# Shaping a minibinder against a nuclear transport factor 2 family protein

A phenylalanine juts from a helix at the heart of this site, offering its ring to a binder. It belongs to our target, a nuclear transport factor 2 family protein from Gammaproteobacteria. All the structures and outcomes that follow are computed, and none has been measured.

Target sequence: MLKALTSFILLLASTAAYAQASDKIIIDLPSLKKSNWSEQELNNARIITDFVQNIMNNHDFDYVLTHYNDSSYIQHNRNLPDKITGLVGFLQEFVEEYPDYTYDVKHIYVDGDYVIFHSHATLNAEDRGNDEKGMNIIDKWRL

Starting minibinder, 90 residues: GIYNLLKALGMSDSKAKIMIKFFERMYEKYGIDFDGMSEESVLDADFDDDSDSEAMFPFLFSFRMMINMNEEEMKKMMRIFERYLEKKQQ

A model of the two together, with the target as the first chain:
């Protein structure tokens, strides 16, 4: 009886850990957008949302370098390709230490070419949703 | 100077001293000069900034995180940034 109970507990613990490790943070732009955004402002927010989702949450650095290393998407920053390459290079090292690092985007503000994200960033999956952990971050982007 | 900026951003005395030693090490080892850093650049991740330093964005990202970290986490972040720089140098 004790040996069977111990095996059952270990199986449940393994299943729970596996399920938790597979969770992803997905930016829900439909719920975050504001009705007063113009079509261009909504498109700007979509571009930044795709960028943030892939670099900060999916850690899909090949996608980011392929799609955002071209200045045609972000026209007002002459150094953007170098900045994205540098940021990706650093984040490749960073996610080796913090593979569960994510941005949980809480608010998006758009005014013309400017997009501002308010995010709750957490280093570990167990900290997600906990206001006592992680940090609130403000990022400003210009398109 | 820079010590007063770090204190204004909420760093403890011990964290600020660690950060200043880190800045000195970055200058000595990699020639990286953080004199252009300001409260505005630290508090706001502005990808529209005309700064031409490739390392500045990774640094500002790292530094902003470190403001709210304890000393152990802060030193770990410093090591991650140094590892990034080591790989860049060939």
């Amino acid at each position: 009886m004790l040996k069977a109970l111990t095996s059952f507990i270990l199986l449940l613990a393994s299943t729970a850990a596996y399920a938790q490790a597979s969770d992803k943070i997905i930016i829900d732009l439909p719920s975050l957008k504001k009705s007063n955004w113009s079509e261009q402002e909504l498109n700007n927010a979509r571009i930044i949302t795709d960028f943030v989702q892939n670099i900060m949450n999916n850690h899909d650095f090949d996608y980011v370098l392929t799609h955002y290393n071209d200045s045609s998407y972000i026209q007002h920053n002459r150094n953007l390709p170098d900045k994205i390459t540098g940021l990706v290079g650093f984040l490749q090292e960073f996610v080796e230490e913090y593979p569960d690092y994510t941005y949980d985007v809480k608010h998006i503000y758009v005014d013309g070419d400017y997009v501002i994200f308010h995010s709750h960033a957490t280093l570990n999956a167990e900290d997600r949703g906990n206001d006592e952990k992680g940090m609130n971050i403000i990022d400003k982007w210009r398109l | 100077g820079i010590y007063n900026l770090l204190k204004a951003l909420g760093m403890s005395d011990s964290k600020a001293k660690i950060m200043i030693k880190f800045f000195e090490r970055m200058y000595e080892k990699y020639g990286i000069d953080f004199d252009g850093m300001s409260e505005e650049s630290v508090l706001d991740a502005d990808f529209d900034d005309d700064s031409d330093s490739e390392a500045m964005f990774p640094f500002l990202f790292s530094f902003r995180m470190m403001i709210n970290m304890n000393e152990e986490e802060m030193k770990k972040m410093m090591r991650i940034f140094e590892r990034y720089l080591e790989k860049k140098q060939q």

That phenylalanine is target F90. Binder helices 4 and 5 gather around it, while the binder loop from D44 to D49 runs beside the target strand carrying K140. Each design makes one or two swaps in the template, meaning the best binder so far.

## 1. F47H/S62A

Q: Binder F47, in the loop, rests on target W141 and makes backbone hydrogen bonds with N77 and K140. Binder S62, in helix 4, grazes target F90. What does F47H/S62A do?

A: It is predicted to improve binding and becomes the template. H47 keeps the bond to target N77 and adds one to K83, leaving K140 and W141. Binder A62 and M77 now lie against target F90. Alanine may suit that ring better than polar serine, but neither swap can be credited alone.

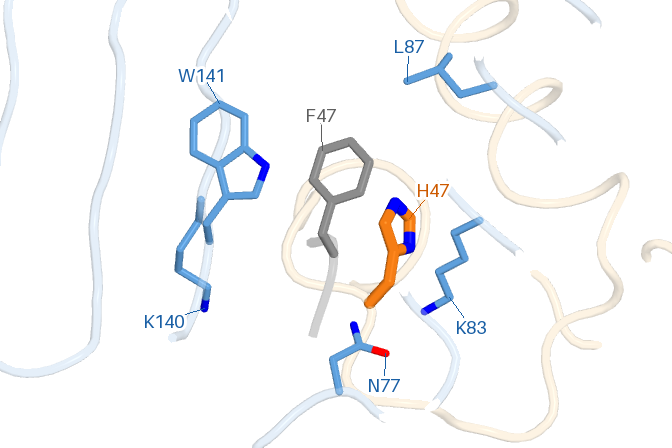
F47H near target N77, K83, L87, K140 and W141, with the old side chain gray, the new one orange and target residues blue. These views use one predicted model apiece and draw its polar contacts as dashes; the text follows the consensus of the predictions, so the two can differ.

## 2. Y84F

Q: Binder Y84, in helix 5, covers target G89 and F90. What happens when Y84F removes its hydroxyl?

A: The calculation favors the swap, which joins F47H/S62A in the template. F84 keeps those contacts and also reaches target G86. Glycines leave a flat stretch of helix exposed, where a plain ring probably settles more easily without a hydroxyl to satisfy.

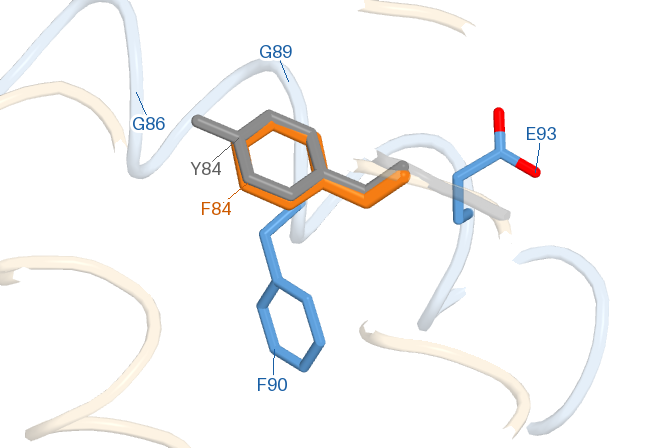
Y84F with target G86, G89, F90 and E93.

## 3. D48S

Q: In the template, binder loop residue D48 hydrogen-bonds to target N79. How does the smaller, uncharged D48S fare?

A: It is predicted to be neutral, so the template stays. S48 only brushes target K83, and binder D49 also lets go of N79. These bonds appear dispensable.

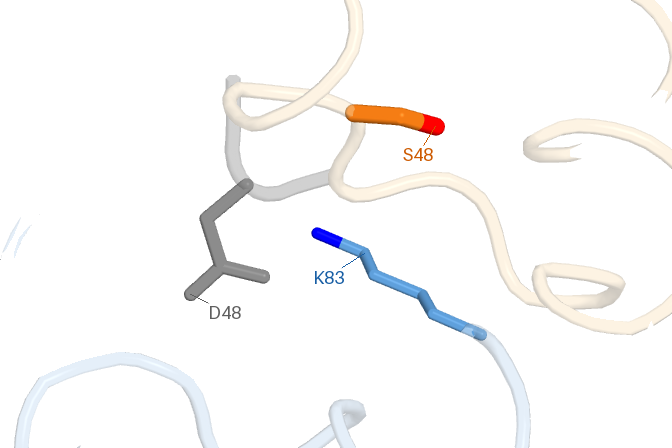
D48S near target K83, with the old binder laid onto the new pose.

## 4. D44I/A45G

Q: In the binder loop, D44 forms a salt bridge with target K140, while A45 scarcely meets target K83. What follows from D44I/A45G?

A: The pair is predicted to impair binding and is dropped. I44 merely skims target I138, though G45 gains backbone hydrogen bonds with I138 and K140. These may not repay the lost charge pair, and glycine's flexibility could add its own cost.

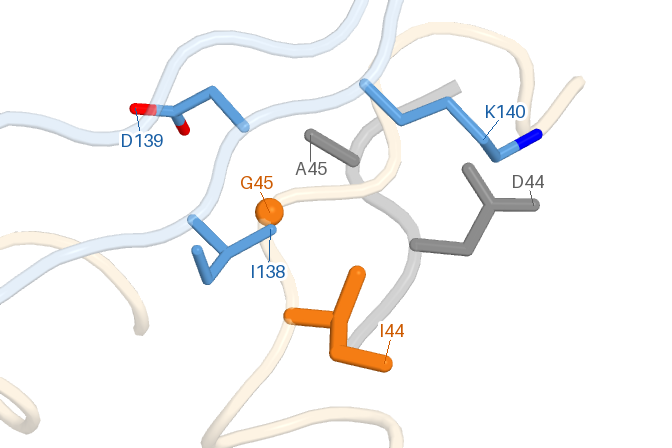
D44I/A45G with target I138, D139 and K140.

## 5. E54D

Q: Binder E54, in helix 4, touches target T85 and sits near the like charge of target D82. Does shortening it with E54D matter?

A: The calculation disfavors it, and E54 stays. D54 has only a glancing contact with target G86, and binder D44 loses its bridge to target K140. Since the charge is unchanged, aspartate's shorter reach or poorer fit in helices may be responsible.

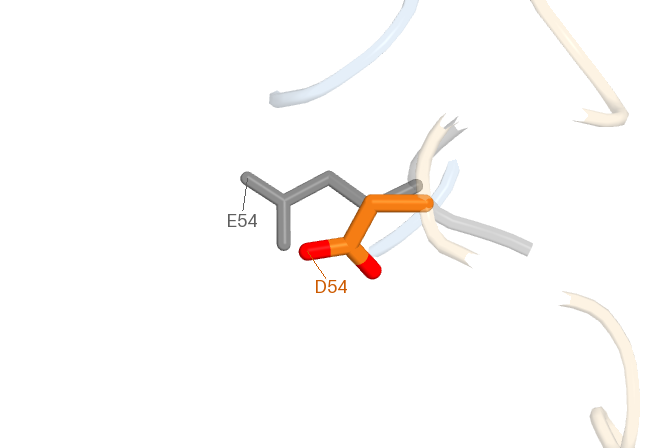
E54D, with the old binder laid onto the new pose and no target residue close enough to draw.

## 6. D44N

Q: Binder D44 pairs with target K140. What if D44N keeps its shape but removes its charge?

A: This is predicted to be deleterious and is set aside. N44 lies against target I138 and the salt bridge disappears, while binder A45 gains backbone bonds to the target strand. So close a substitution suggests that the charge itself matters.

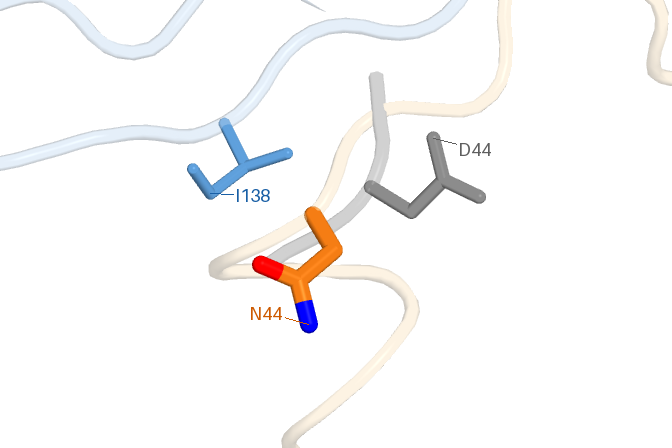
D44N beside target I138, with the old binder overlaid on the new pose.

## 7. D48S/D52L

Q: Binder D48 bonds to target N79, whereas D52, further along the loop, has no lasting target contact. What should we expect of D48S/D52L?

A: It is strongly disfavored by the calculation, and the template holds. S48 meets target R142, and L52 hardly reaches target K83. D48S alone is neutral, so suspicion falls on D52L or the combination, perhaps because leucine is left largely exposed to water.

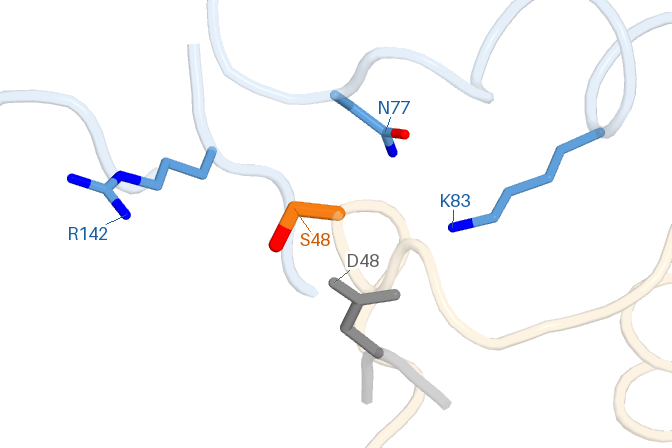
D48S with target N77, K83 and R142, the old binder overlaid on the new pose.

## 8. D49N/D52L

Q: The backbone of binder D49 bonds to target N79, and binder D52 has no steady partner. How does the loop take D49N/D52L?

A: Binding is predicted to suffer, so neither swap is kept. N49 loses the bond and just grazes target K83, against which L52 now rests. Removing acids near that lysine may cost more than the new contact returns.

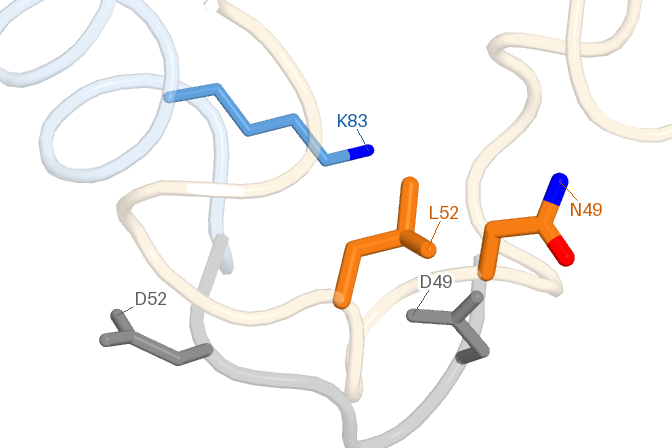
D49N/D52L beside target K83.

## 9. D49Y/K76L

Q: Binder D49 holds target N79 through its backbone. Binder K76, in helix 5, lies along target E97 and Y98, forming a salt bridge with E97. What about D49Y/K76L?

A: The design is predicted to be highly deleterious and is discarded. Y49 finds no stable contact, and L76 touches E97 without a charge pair. An aromatic ring may unsettle the acidic loop, although this design cannot apportion the loss.

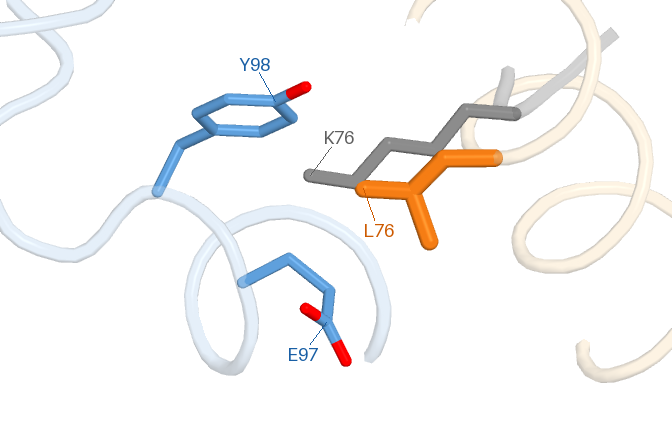
K76L with target E97 and Y98.

## 10. F57Y

Q: Binder F57, in helix 4, leans on target K83 and L87. What does adding a hydroxyl with F57Y change?

A: The calculation shows no real preference, and F57 remains. Y57 touches the same residues, so the shared ring probably does the work.

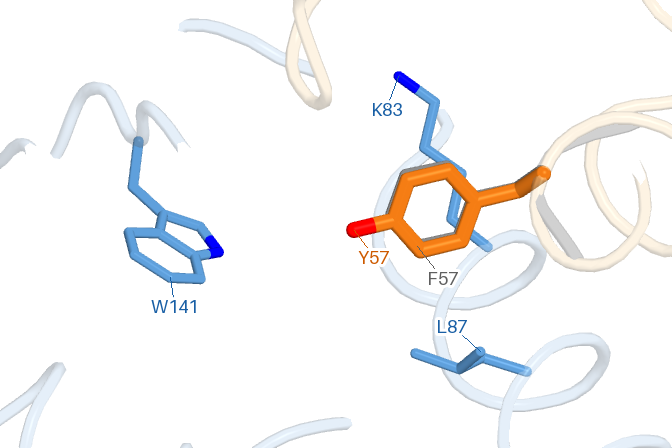
F57Y with target K83, L87 and W141.

## 11. D44K

Q: Binder D44 bridges to target K140. Where does reversing its charge with D44K lead?

A: It is predicted to impair binding greatly, and D44 is retained. K44 makes no steady target contact, plausibly because K140 repels it. That fits the milder losses in designs with an uncharged residue here.

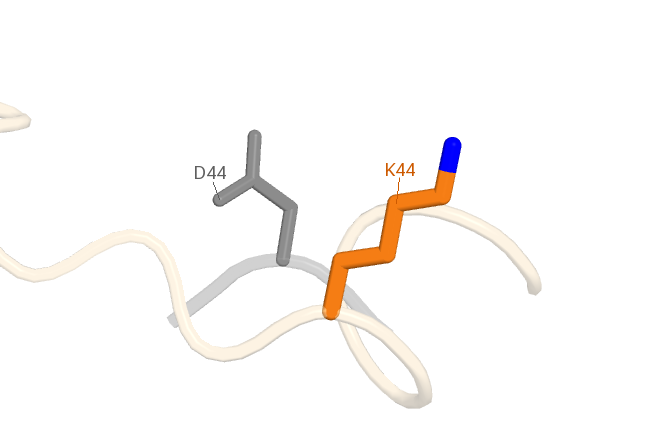
D44K, with the old binder overlaid on the new pose and no target residue near enough to show.

## 12. I80A

Q: Binder I80, in helix 5, nestles among target F90, E93, F94 and E97. What comes of trimming it with I80A?

A: The swap is predicted to be neutral, leaving the template unchanged. A80 keeps only E93 and F94, but binder M69 now reaches target F94 and L123. Repacking nearby may offset the lost bulk.

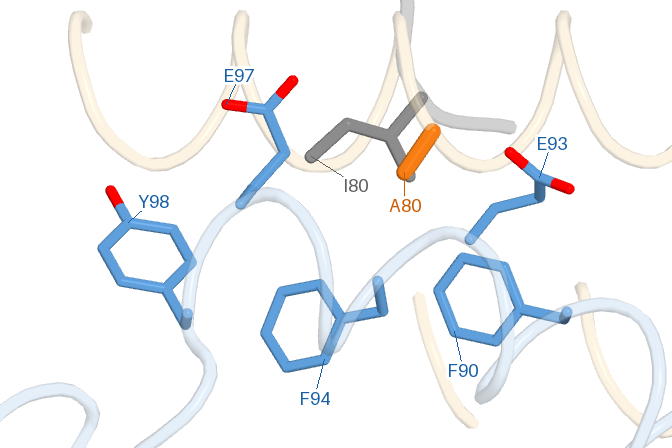
I80A among target F90, E93, F94, E97 and Y98.

## 13. K87I

Q: Binder K87, in helix 5, lies against target E93 and pairs with its charge. How does K87I compare?

A: Predicted binding is about the same, and the swap is not adopted. I87 still touches E93 without the salt bridge. Water may screen this charge pair, leaving it little to contribute.

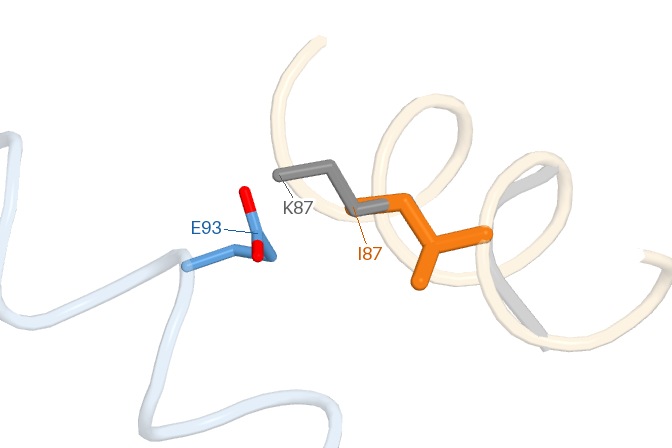
K87I beside target E93.

## 14. D52L/E54D

Q: Binder D52 lacks a regular contact, while binder E54 meets target T85 near D82. What does D52L/E54D bring?

A: The calculation strongly disfavors it, so the template stands. L52 skims target K83, and D54 only brushes target D82, K83 and G86. The loss exceeds that of E54D alone, suggesting that D52 helps through loop shape or overall charge.

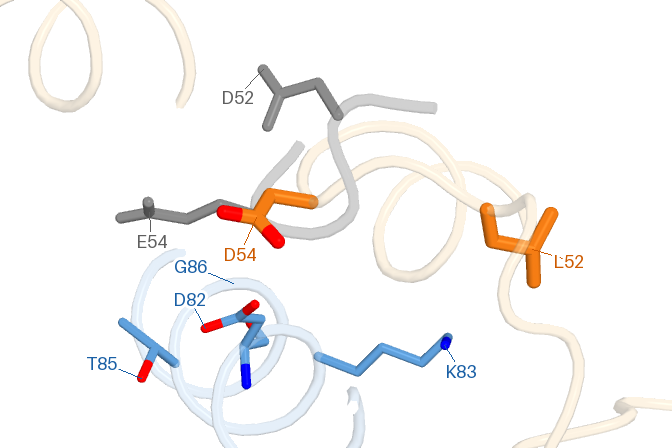
D52L/E54D with target D82, K83, T85 and G86.

## 15. F57W/P58Y

Q: In binder helix 4, F57 contacts target K83 and L87, and P58 sits on target G86, L87 and F90. What happens when F57W/P58Y enlarges both?

A: A large loss of binding is predicted, and both swaps are rejected. W57 scarcely reaches K83, and Y58 retains only G86. The bigger rings probably cannot fit where the helices approach so closely, though either could be responsible.

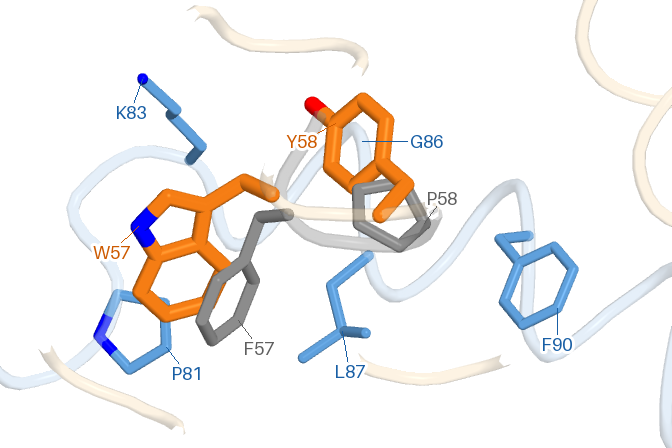
F57W/P58Y with target P81, K83, G86, L87 and F90.

## 16. K76T

Q: Binder K76 touches target Y98 and bridges to E97. What is the effect of the short, uncharged K76T?

A: It is predicted to be neutral, and K76 stays. T76 keeps a simple contact with E97, while binder M69 gains target L123. This bridge also seems optional, hinting that its loss alone does not explain design 9.

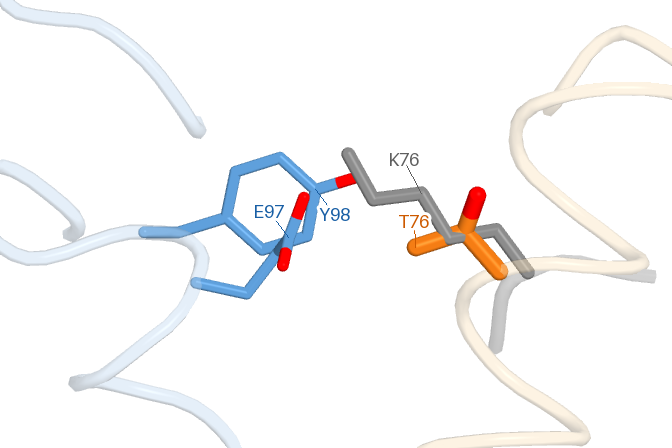
K76T with target E97 and Y98.

## 17. P58I/I80T

Q: Binder P58 meets target G86, L87 and F90, and binder I80 meets target F90, E93, F94 and E97. How does P58I/I80T turn out?

A: It is predicted to be severely deleterious and goes no further. I58 keeps proline's partners, but T80 holds only F90, and binder D44 loses target K140. Extra bulk at 58 or polarity at 80 might disturb the fit, but the contacts do not settle which.

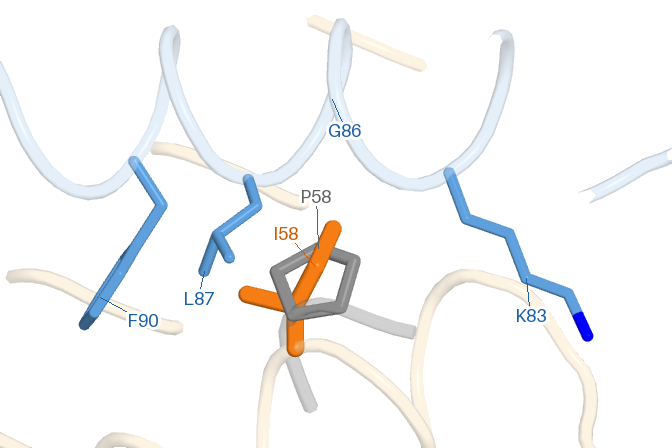
P58I with target K83, G86, L87 and F90.

## 18. I80Y

Q: Binder I80 lies between target F90, E93, F94 and E97. What if I80Y places a ring there?

A: This is disfavored by the calculation, and I80 remains. The binder shifts on the target, Y80 loses F94, and binder D44 parts from target K140. Since alanine is tolerated here, excess bulk is the likely problem.

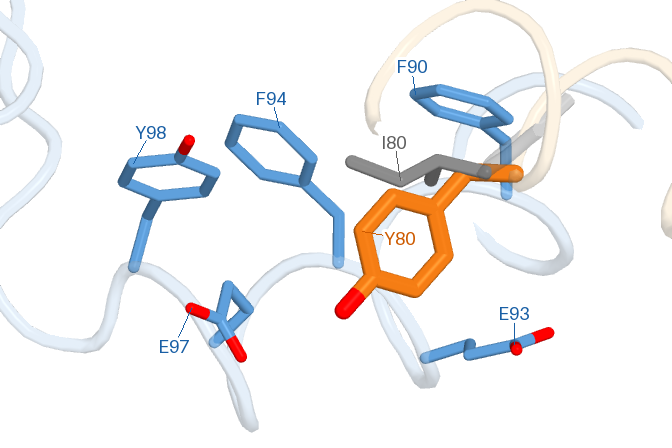
I80Y among target F90, E93, F94, E97 and Y98.

## 19. F57Y/F84L

Q: Binder F57 rests on target K83 and L87, and binder F84 spans target G86, G89 and F90. What is the verdict on F57Y/F84L?

A: It is predicted to impair binding sharply and is not carried forward. Y57 keeps its partners, but L84 loses G86, and binder D44 loses its salt bridge. F57Y alone is neutral, which implicates F84L or the combination. Branched leucine probably covers the glycines less well than a flat ring.

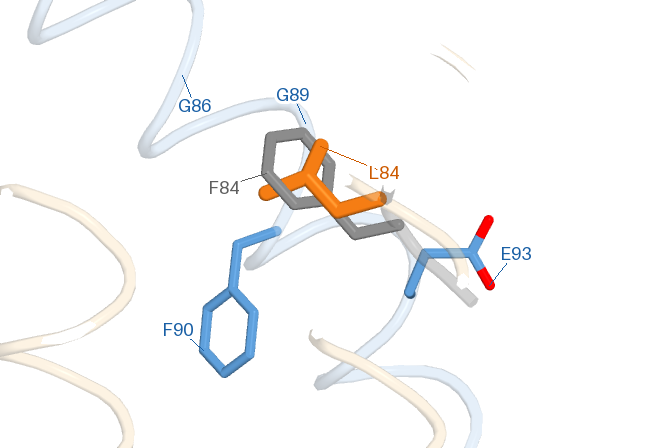
F84L with target G86, G89, F90 and E93.

## What the target asks of a binder

The best overall is design 2, carrying F47H/S62A/Y84F. The calculation strongly favors it over the start and models its interface with confidence.

Final sequence: GIYNLLKALGMSDSKAKIMIKFFERMYEKYGIDFDGMSEESVLDADHDDDSDSEAMFPFLFAFRMMINMNEEEMKKMMRIFERFLEKKQQ

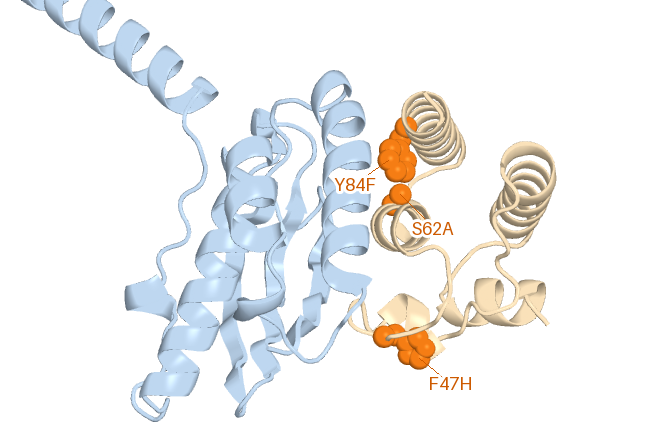
The final complex, with the target pale blue, the binder pale orange and the side chains changed by F47H/S62A/Y84F as orange spheres.

The predictions favor a nonpolar face around target F90, built from binder P58, F61, A62, M77, I80, F81 and F84. Over the target's glycines, position 84 does best with phenylalanine. Position 57 accepts phenylalanine or tyrosine, and position 80 accepts isoleucine or alanine. H47 and A62 are supported as a pair. Binder F61 and M65 extend the modelled packing, and binder R64 bridges to target D139, but these three remain untested.

Among charged positions, the predictions favor aspartate at binder 44, facing target K140, and glutamate over aspartate at 54. Keeping binder D49 and D52 looks prudent, though that evidence comes from paired swaps. Binder D48, K76 and K87 each tolerate an uncharged replacement.

The predictions argue against removing or reversing the charge at binder 44, placing leucine at 52 or 84, putting tyrosine at 80, and enlarging 57 and 58 together. They favor a binder that lies snugly against the target helix and keeps an acidic loop beside the target's lysines.